The target was a bacterial type II toxin-antitoxin system mRNA interferase toxin of the RelE/StbE family, and the binder a nanobody.

Target sequence: MERYSLEFTKSVRKDLKKIGKRDASRILKAIDRLEANPCPASCKKLTDRELYRIRVGNYRVVYEIFDRRLVIMIVKVGDRRDVYR
Starting binder sequence: QVQLVESGGGVVQTGDSLMLSCTVSGHTSGIKTMGWFRQTPRKQREFVAAIVIIVDSTIYGNSVKGRFTVSRDNAKNMVYLRMNSLKPEDTAVYFCAVSTLFTMLNPSDEDFNYWGQGTQVTVSS

In silico complex, binder last:
């Protein structure tokens, strides 16, 4: 079983610090699960490139999968109305 | 393949302060949470404090909140526990522990993958 490593952009690190502790905990638990399953049943491919989204309550996590490197890059975290820009 | 070594334990008086250190070495790339537990005279392991690396968020057990501070030195892969206003009830073996999970609420010993050998802290009346 291959496991992916997680990487976070600087902007996501800053955004997670601003999100309340309860919501950040739920978001980070969902992100933890991506290491073993990069595209769970709830994931959605957003474009032709390897860019995906999962839902965590009112939040969305956008990430990119680099299969050759076994890396998942978390590129955006935010409220569902703001994350797709 | 992660090694944890605690230091700084000892015998102190009620009201004293003490700082514990934990050096984390080996294969550390997946570590997301660093923390402290203690084994008290009540015989069950108690959560003391933890820090989630990515957000620098700290969590404290109710019995130590306001008196203890957890911190880390990222460059040295070290985690610290500063214990102020020590009481006889704080007498325990203190264990450093780390997790490959983000554990931000209600940490339990089941969430932690690697453990140190423990260091004794004894608080005299």
């Amino acid at each position: 079983m291959e496991r992916y490593s997680l990487e976070f952009t600087k902007s996501v690190r800053k955004d997670l610090k601003k999100i309340g502790k309860r919501d950040a905990s739920r978001i980070l638990k969902a992100i933890d699960r991506l290491e073993a399953n990069p595209c769970p049943a709830s994931c959605k491919k957003l474009t032709d490139r390897e860019l995906y989204r999962i839902r965590v309550g009112n939040y969305r996590v956008v990430y990119e999968i680099f299969d050759r490197r076994l890396v998942i890059m978390i590129v955006k975290v935010g409220d569902r109305r703001d994350v797709y820009r | 393949q992660v090694q944890l070594v605690e230091s700084g334990g000892g015998v102190v008086q009620t009201g004293d302060s003490l700082m514990l250190s934990c050096t984390v070495s080996g294969h550390t790339s997946g570590i997301k949470t660093m923390g402290w537990f203690r084994q008290t005279p009540r015989k069950q392991r108690e959560f003391v404090a933890a820090i989630v690396i990515i957000v620098d968020s700290t969590i404290y057990g109710n019995s130590v909140k306001g008196r203890f501070t957890v911190s880390r030195d990222n460059a040295k892969n070290m985690v610290y526990l500063r214990m102020n206003s020590l009481k006889p009830e704080d007498t325990a073996v203190y264990f450093c522990a780390v997790s490959t999970l983000f554990t931000m609420l209600n940490p339990s010993d089941e969430d932690f993958n690697y453990w140190g050998q423990g260091t004794q802290v004894t608080v005299s009346s």

The structures and binding effects described here were all computed from models, and no experiment has yet tested them.

### Trial 1: K32->R/L105->Q

The first trial made two swaps. K32, in the first binding loop (CDR1), held a salt bridge to the target's D32 and E35. L105, in the third loop (CDR3), packed against the target's K21 and S25. K32->R kept the positive charge, while L105->Q exchanged a greasy side chain for a polar one.

Relative to the current lead, which was still the starting design, K32->R/L105->Q was predicted to bind much worse, so the start was kept. The model no longer settled on a trustworthy placement of the binder, so there were no new contacts to read. The polar glutamine may have suited its spot poorly, but with both swaps made together neither can be blamed.

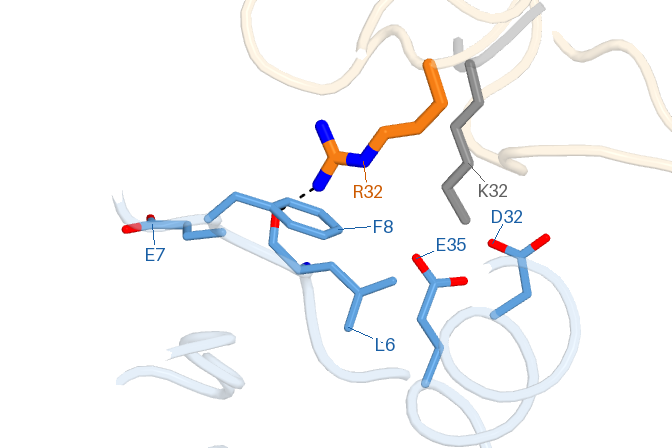
Close-up of K32->R near the target's F8, D32 and E35, with the old side chain in gray, the new one in orange and the target's residues in blue. Only one of the repeated predictions is pictured each time, with dashes for its possible hydrogen bonds; the discussion ignores those that don't recur across predictions.

### Trial 2: L101->F

L101 sits in CDR3, and in the starting design it only grazed the target's D32. The swap put a larger, aromatic side chain there.

After L101->F, the binder was predicted to show parity in affinity with the current lead, and the swap was not carried forward. F101 did pack more fully against the target's D32. A likely reason for the lack of gain is that D32 is charged and offers a greasy ring little reward.

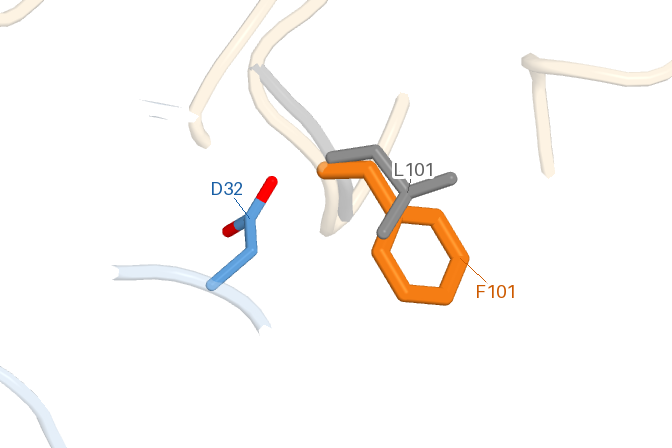
Close-up of L101->F beside the target's D32.

### Trial 3: L105->M

This trial returned to L105, which packed on the target's K21 and S25, and changed it alone. Methionine is also nonpolar, but longer and more flexible.

Carrying L105->M, the binder was modelled as unchanged in binding in relation to the current lead, which stayed as it was. M105 kept its contact with the target's S25 and traded K21 for R22. One nonpolar side chain probably did much the same job as the other.

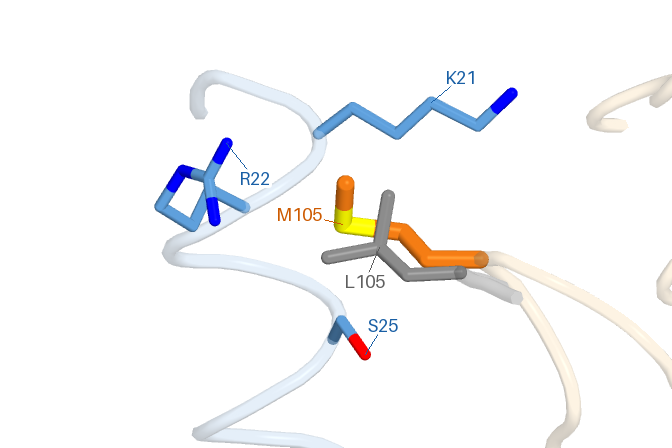
Close-up of L105->M with the target's K21, R22 and S25.

### Trial 4: I53->L/V55->I

Both swaps fell in the second loop (CDR2). I53 had no steady contact with the target. V55 packed on the target's L16 and K17. I53->L kept the side chain's size and changed its shape, and V55->I added a little greasy bulk.

Relative to the current lead, I53->L/V55->I was predicted to bind better, so both swaps were carried forward. I55 touched the same two target residues as before, and L53 still touched none steadily. The listed contacts therefore do not explain the predicted gain, and the trial cannot say which swap brought it.

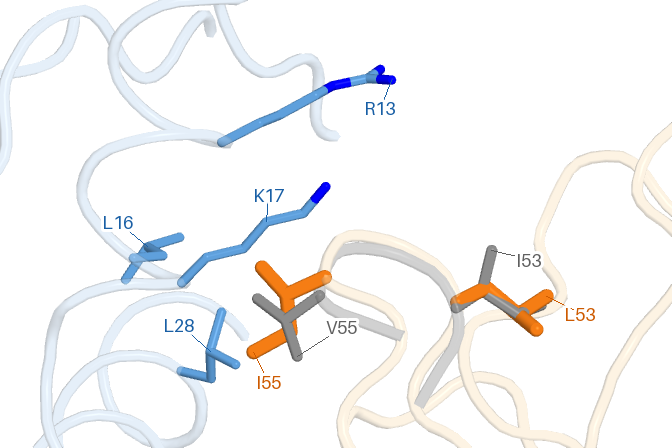
Close-up of V55->I and I53->L with the target's R13, L16, K17 and L28.

### Trial 5: L101->P

In the new lead, L101 packed on the target's D32. The swap to proline shortened the side chain and made the backbone stiffer at that point in CDR3.

After L101->P, the binder was expected to show parity in affinity with the current lead, and L101 was retained. P101 merely brushed the target's D32. Trial 2 had strengthened this contact and trial 5 weakened it, with no clear predicted effect either way, so the contact probably contributes little.

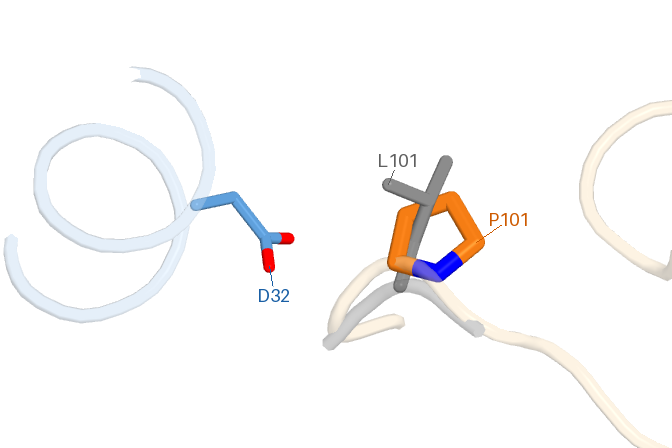
Close-up of L101->P beside the target's D32.

### Trial 6: F102->L/M104->Y/L105->F

Three neighbors in CDR3 changed at once. F102 packed on the target's F8, L28 and D32, and its backbone made a hydrogen bond to D32. M104 packed on the target's A24, S25 and L28, and L105 on R22 and S25.

Carrying F102->L/M104->Y/L105->F, the binder was predicted to be greatly impaired in binding in relation to the current lead, and none of the three was kept. L102 kept its backbone hydrogen bond but lost the target's F8. Y104 gave up S25 for K21, and F105 gave up S25 for K21. Elsewhere, I55 lost its packing on K17, and the backbone hydrogen bond from T58 to K21 disappeared. The larger side chains may have disturbed the fit beyond their own positions, though the share of each swap is unknown.

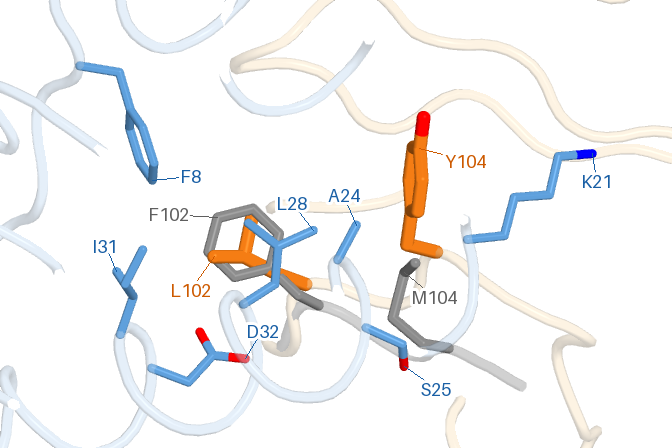
Close-up of F102->L and M104->Y with the target's F8, K21, A24, S25, L28, I31 and D32.

### Trial 7: F102->Y/L105->Y

Here tyrosine replaced two CDR3 residues. F102 packed on the target's F8, L28 and D32 and made its backbone hydrogen bond to D32, while L105 packed on R22 and S25. Tyrosine is aromatic like phenylalanine but carries a polar hydroxyl group.

Relative to the current lead, F102->Y/L105->Y was predicted to bind much worse, and the lead did not change. Y102 kept every contact listed for F102. Y105 gained a hydrogen bond to the target's R22 but lost S25, and the binder's M104 lost its packing on L28. The added polarity may have cost more than the new hydrogen bond returned, but this pair does not separate the two positions.

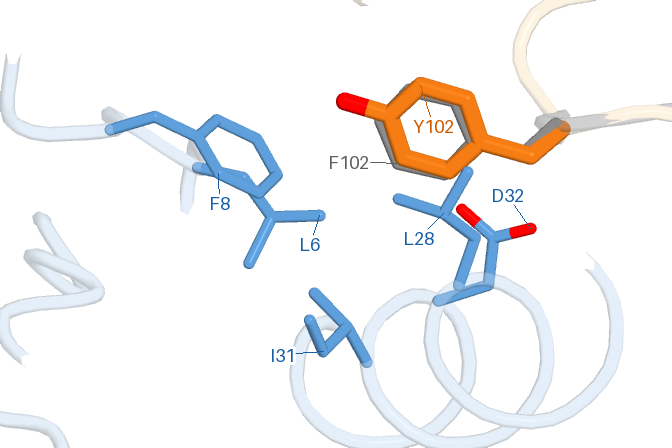
Close-up of F102->Y with the target's L6, F8, L28, I31 and D32.

### Trial 8: I55->R/F102->R

Two greasy residues became arginine, which is long and positively charged. I55 in CDR2 packed on the target's L16 and K17. F102 in CDR3 packed on F8, L28 and D32, with its backbone hydrogen bond to D32.

After I55->R/F102->R, the binder was predicted to show a large loss in affinity relative to the current lead, and both swaps were dropped. The model gave no dependable pose, so no new contacts can be described. One likely problem is that R55 would bring a positive charge toward the target's K17, which is positive too. The separate effect of R102 cannot be told.

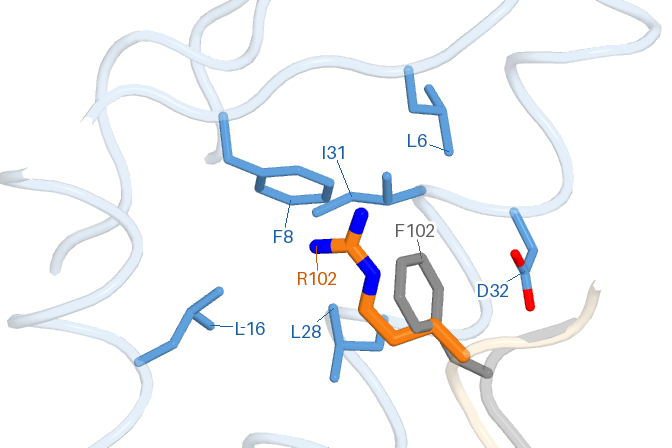
Close-up of F102->R, laid onto the earlier design's pose, with the target's L6, F8, L16, L28, I31 and D32.

### Trial 9: F102->N/L105->D/D109->E

All three swaps were in CDR3. F102 had its packing on the target's F8, L28 and D32 plus the backbone hydrogen bond to D32. L105 packed on R22 and S25. D109 had no steady contact with the target, and its swap kept the negative charge.

Carrying F102->N/L105->D/D109->E, the binder was modelled as impaired in binding in relation to the current lead, which stood unchanged. N102 gained a second hydrogen bond to the target's D32 but lost F8. D105 only grazed S25, and E109 still touched nothing steadily. The binder's I54 picked up packing on L28 as M104 lost it. Giving up greasy contact for polar groups is a plausible reason for the predicted loss, shared among the swaps in unknown parts.

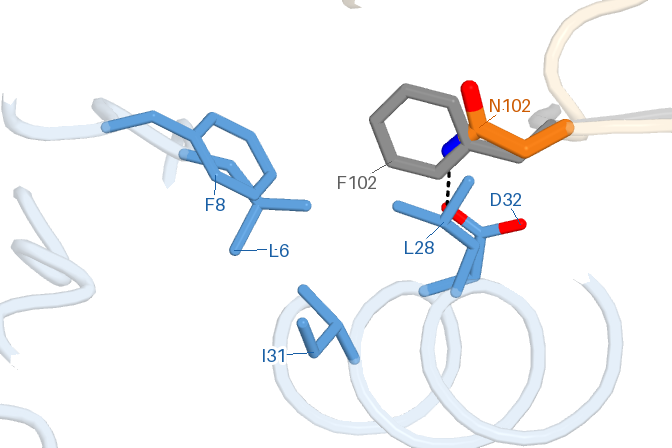
Close-up of F102->N with the target's L6, F8, L28, I31 and D32.

### Trial 10: F102->Y

This trial made the tyrosine swap at 102 by itself. As before, F102 packed on the target's F8, L28 and D32, and its backbone made a hydrogen bond to D32.

Relative to the current lead, F102->Y was predicted to bind worse, so F102 stayed. Y102 kept all of those contacts, which means the contact list alone does not account for the loss. The only chemical difference is the hydroxyl group, so the likely cost is placing a polar group against the nonpolar F8 and L28.

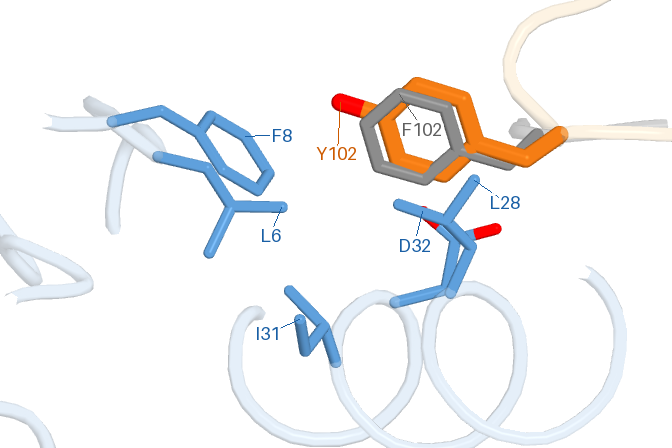
Close-up of F102->Y, made alone, with the target's L6, F8, L28, I31 and D32.

### Trial 11: S57->T/T58->S/F102->Y

The tyrosine swap now came with two small changes in CDR2. S57 lightly touched the target's K21, and the backbone of T58 made a hydrogen bond to K21. F102 had its usual contacts with F8, L28 and D32.

After S57->T/T58->S/F102->Y, the binder was expected to show a large loss in affinity relative to the current lead, and nothing was carried forward. T57 touched K21 as lightly as S57 had, and Y102 kept its contacts. S58 no longer made the backbone hydrogen bond and only brushed K21. That missing bond may have added to the cost of Y102, though the trial does not isolate it.

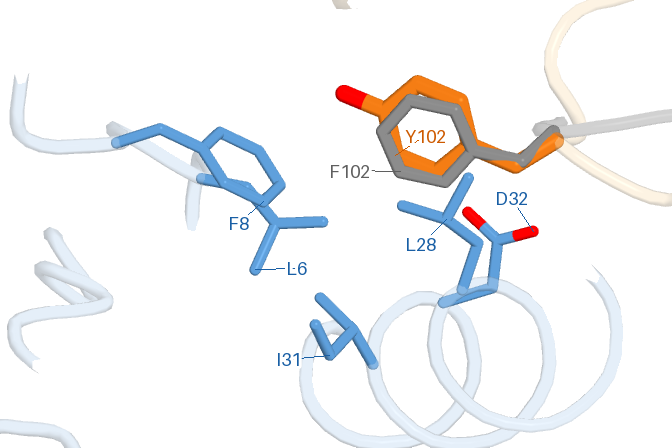
Close-up of F102->Y, from the trial that also changed S57 and T58, with the target's L6, F8, L28, I31 and D32.

### Trial 12: I54->L

I54 sits in CDR2 and packed on the target's F8. Leucine has the same size and the same greasy character, with its branch one carbon farther out.

Carrying I54->L, the binder was predicted to be improved in binding in relation to the current lead, and L54 was carried forward. It kept the target's F8 and added packing on R13. Since this was the only swap, the predicted gain belongs to it, and the likely reason is the wider nonpolar contact.

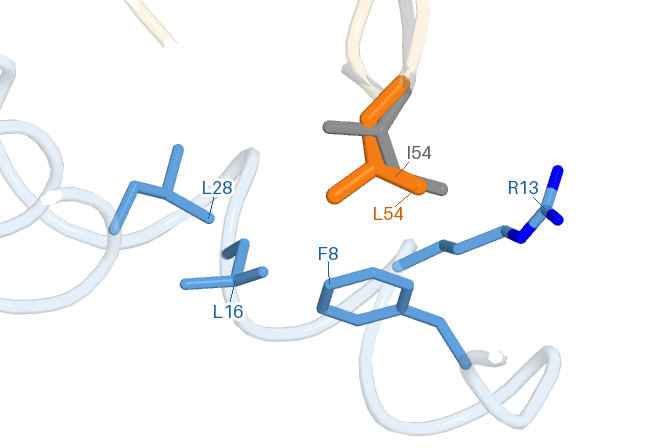
Close-up of I54->L with the target's F8, R13, L16 and L28.

### Trial 13: F102->T/L105->I

F102 still packed on the target's F8, L28 and D32, with its backbone hydrogen bond to D32. L105 now packed on K21 and S25. Threonine is small and partly polar, while isoleucine is as greasy as leucine.

Relative to the current lead, F102->T/L105->I was predicted to bind much worse, and neither swap was kept. T102 gained another hydrogen bond to the target's D32 but touched only L28 by packing, and I105 lost S25. The binder's L101 and M104 lost contacts with D32 and L28, while K32 and M104 gained packing on D32 and K21. The smaller side chain at 102 probably left too little greasy surface, although I105 may have contributed.

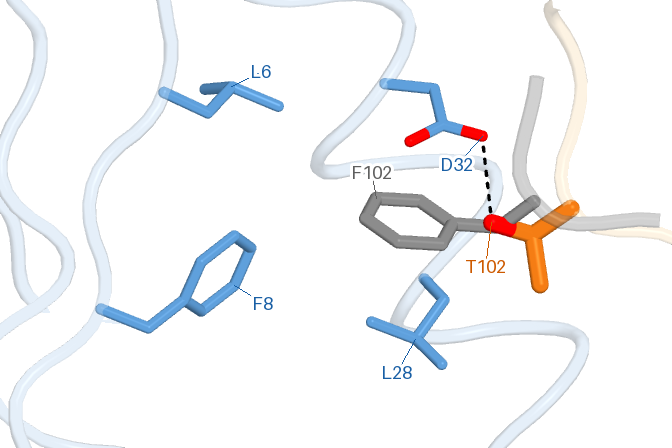
Close-up of F102->T with the target's L6, F8, L28 and D32.

### Trial 14: F102->Y

The single tyrosine swap was repeated, now in the lead that carried L54. F102 had the same contacts with the target's F8, L28 and D32 as in trial 10.

After F102->Y, the binder was predicted to show a large loss in affinity relative to the current lead, which kept F102. Y102 again held its own contacts, but this time the binder's M104 lost its packing on L28. The result fits the earlier inference that a hydroxyl group is unwelcome here.

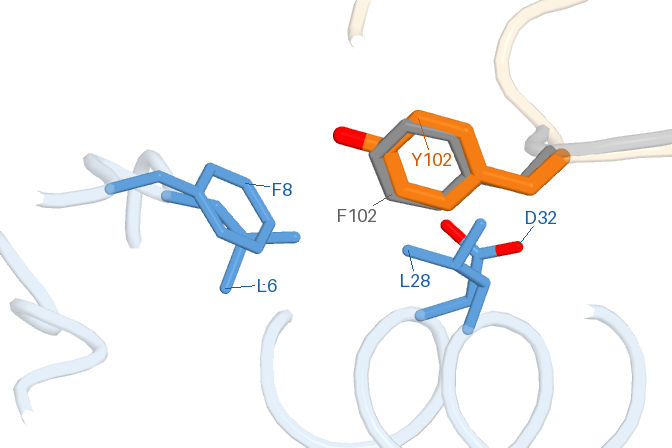
Close-up of F102->Y, made in the lead carrying L54, with the target's L6, F8, L28 and D32.

### Trial 15: N106->D

N106 lies in CDR3 and had no steady contact with the target. The swap kept its size nearly constant and added a negative charge.

Carrying N106->D, the binder was modelled as unchanged in binding in relation to the current lead, which kept N106. D106 touched nothing steadily either, which fits the lack of a predicted effect.

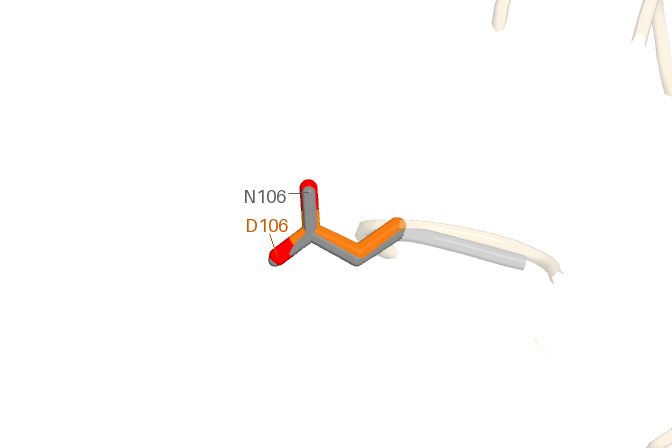
Close-up of N106->D, where no target residue is close enough to be drawn.

### Trial 16: I55->V/T103->I/N106->D

I55 packed on the target's K17. T103 and N106, both in CDR3, had no steady contact with the target. The first swap restored the valine of the starting design, the second replaced a partly polar residue with a greasy one, and the third was the swap of trial 15.

Relative to the current lead, I55->V/T103->I/N106->D was predicted to bind better, and all three swaps were carried forward. V55 packed on both L16 and K17, while I103 and D106 still had no steady contact. The regained L16 contact may have helped, but the opposite swap at 55 was part of the predicted gain in trial 4, and this gain cannot be assigned to one swap. N106->D had shown no clear predicted effect alone.

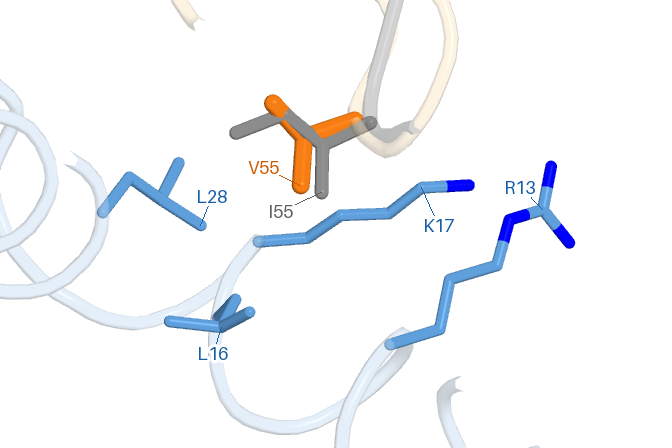
Close-up of I55->V with the target's R13, L16, K17 and L28.

### Trial 17: K32->Y/S57->L/F102->R

K32 held its salt bridge to the target's D32 and E35, S57 grazed K21, and F102 packed on F8, L28 and D32 with its backbone hydrogen bond to D32. The swaps removed a positive charge at 32, added grease at 57 and placed a positive charge at 102.

After K32->Y/S57->L/F102->R, the binder was expected to show a large loss in affinity relative to the current lead, which was left alone. No reliable pose emerged. Tyrosine cannot form the salt bridge that K32 made, which is a likely part of the loss, but the three effects are not separable.

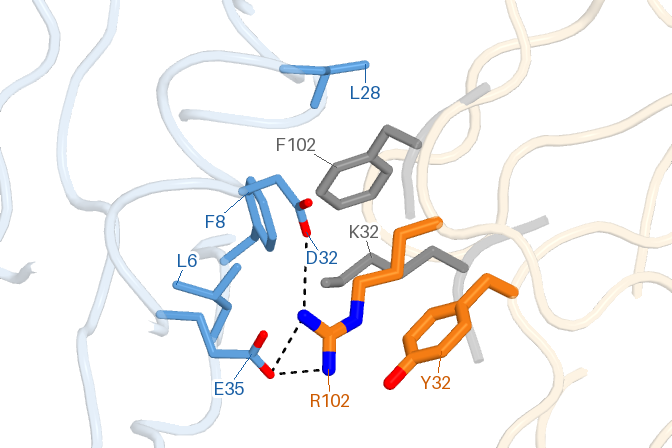
Close-up of F102->R and K32->Y with the target's L6, F8, L28, D32 and E35.

### Trial 18: V55->I/M104->F/L105->G

V55 packed on the target's L16 and K17, M104 on S25 and L28, and L105 on K21 and S25. The swaps enlarged 55 slightly, put an aromatic ring at 104 and stripped 105 of its side chain.

Carrying V55->I/M104->F/L105->G, the binder was predicted to be greatly impaired in binding in relation to the current lead, and the three swaps were discarded. I55 and F104 kept the old contacts, and the binder's L54 gained packing on L28. G105 had no steady contact at all. Losing that nonpolar side chain is the likeliest cause visible in the model, though not a proven one.

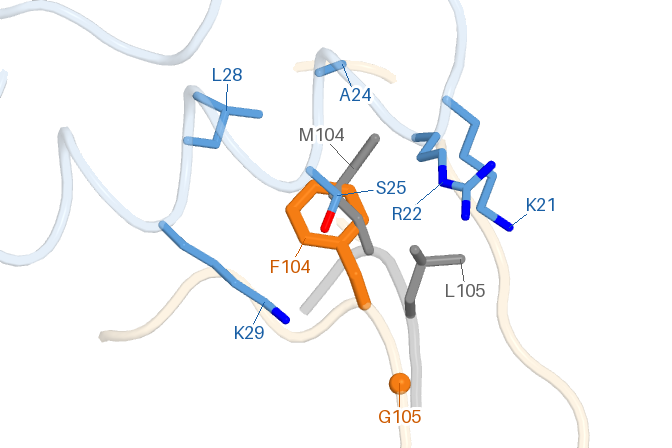
Close-up of M104->F and L105->G with the target's K21, R22, A24, S25, L28 and K29.

### The final design

The lead from trial 16 was the overall best. It differs from the start by I53->L, I54->L, T103->I and N106->D, and its predicted binding is far better than the start's. Position 55 ended as the valine it began with.

Final binder sequence: QVQLVESGGGVVQTGDSLMLSCTVSGHTSGIKTMGWFRQTPRKQREFVAAIVLLVDSTIYGNSVKGRFTVSRDNAKNMVYLRMNSLKPEDTAVYFCAVSTLFIMLDPSDEDFNYWGQGTQVTVSS

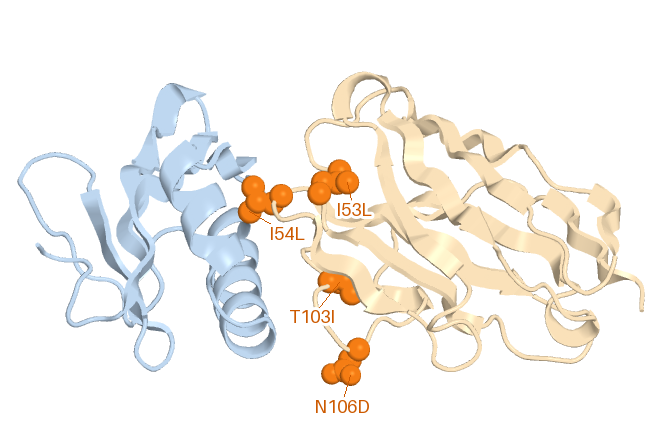
The whole final complex, with the target in pale blue, the binder in pale orange and the side chains that differ from the start as orange spheres.

### What this target wants from a binder

The predictions favor a greasy center with a positive charge beside it. At the center is F102, against the target's F8, L28 and D32. Tyrosine was predicted to weaken binding both times it was tried alone, and leucine, asparagine, threonine and arginine appeared only in losing combinations. A nonpolar aromatic side chain looks best here.

Position 54 favors leucine over isoleucine, the clearest single predicted gain. Position 55 suits a small or medium greasy residue near the target's L16 and K17. Valine and isoleucine both appeared in leads, and arginine only in a combination that failed.

At 105, leucine and methionine were predicted to be about equal. Polar, aromatic and missing side chains there all came in losing combinations, as did isoleucine, so a flexible nonpolar residue is the safer choice. M104 is best left alone, since its aromatic replacements were never tested by themselves.

K32 faces the target's acidic D32 and E35, so a positive charge makes sense. Its replacements, even arginine, were tried only alongside other swaps, which leaves its importance likely but unproven. The same caution covers T58 and its backbone hydrogen bond to the target's K21.

Position 101 tolerated phenylalanine and proline in the models, and 106 tolerated aspartate. The swaps at 53 and 103 arrived within winning groups without touching the target steadily, so their value remains open. Above all, the predictions advise against putting polar or charged groups at 102, even when they promise a new hydrogen bond.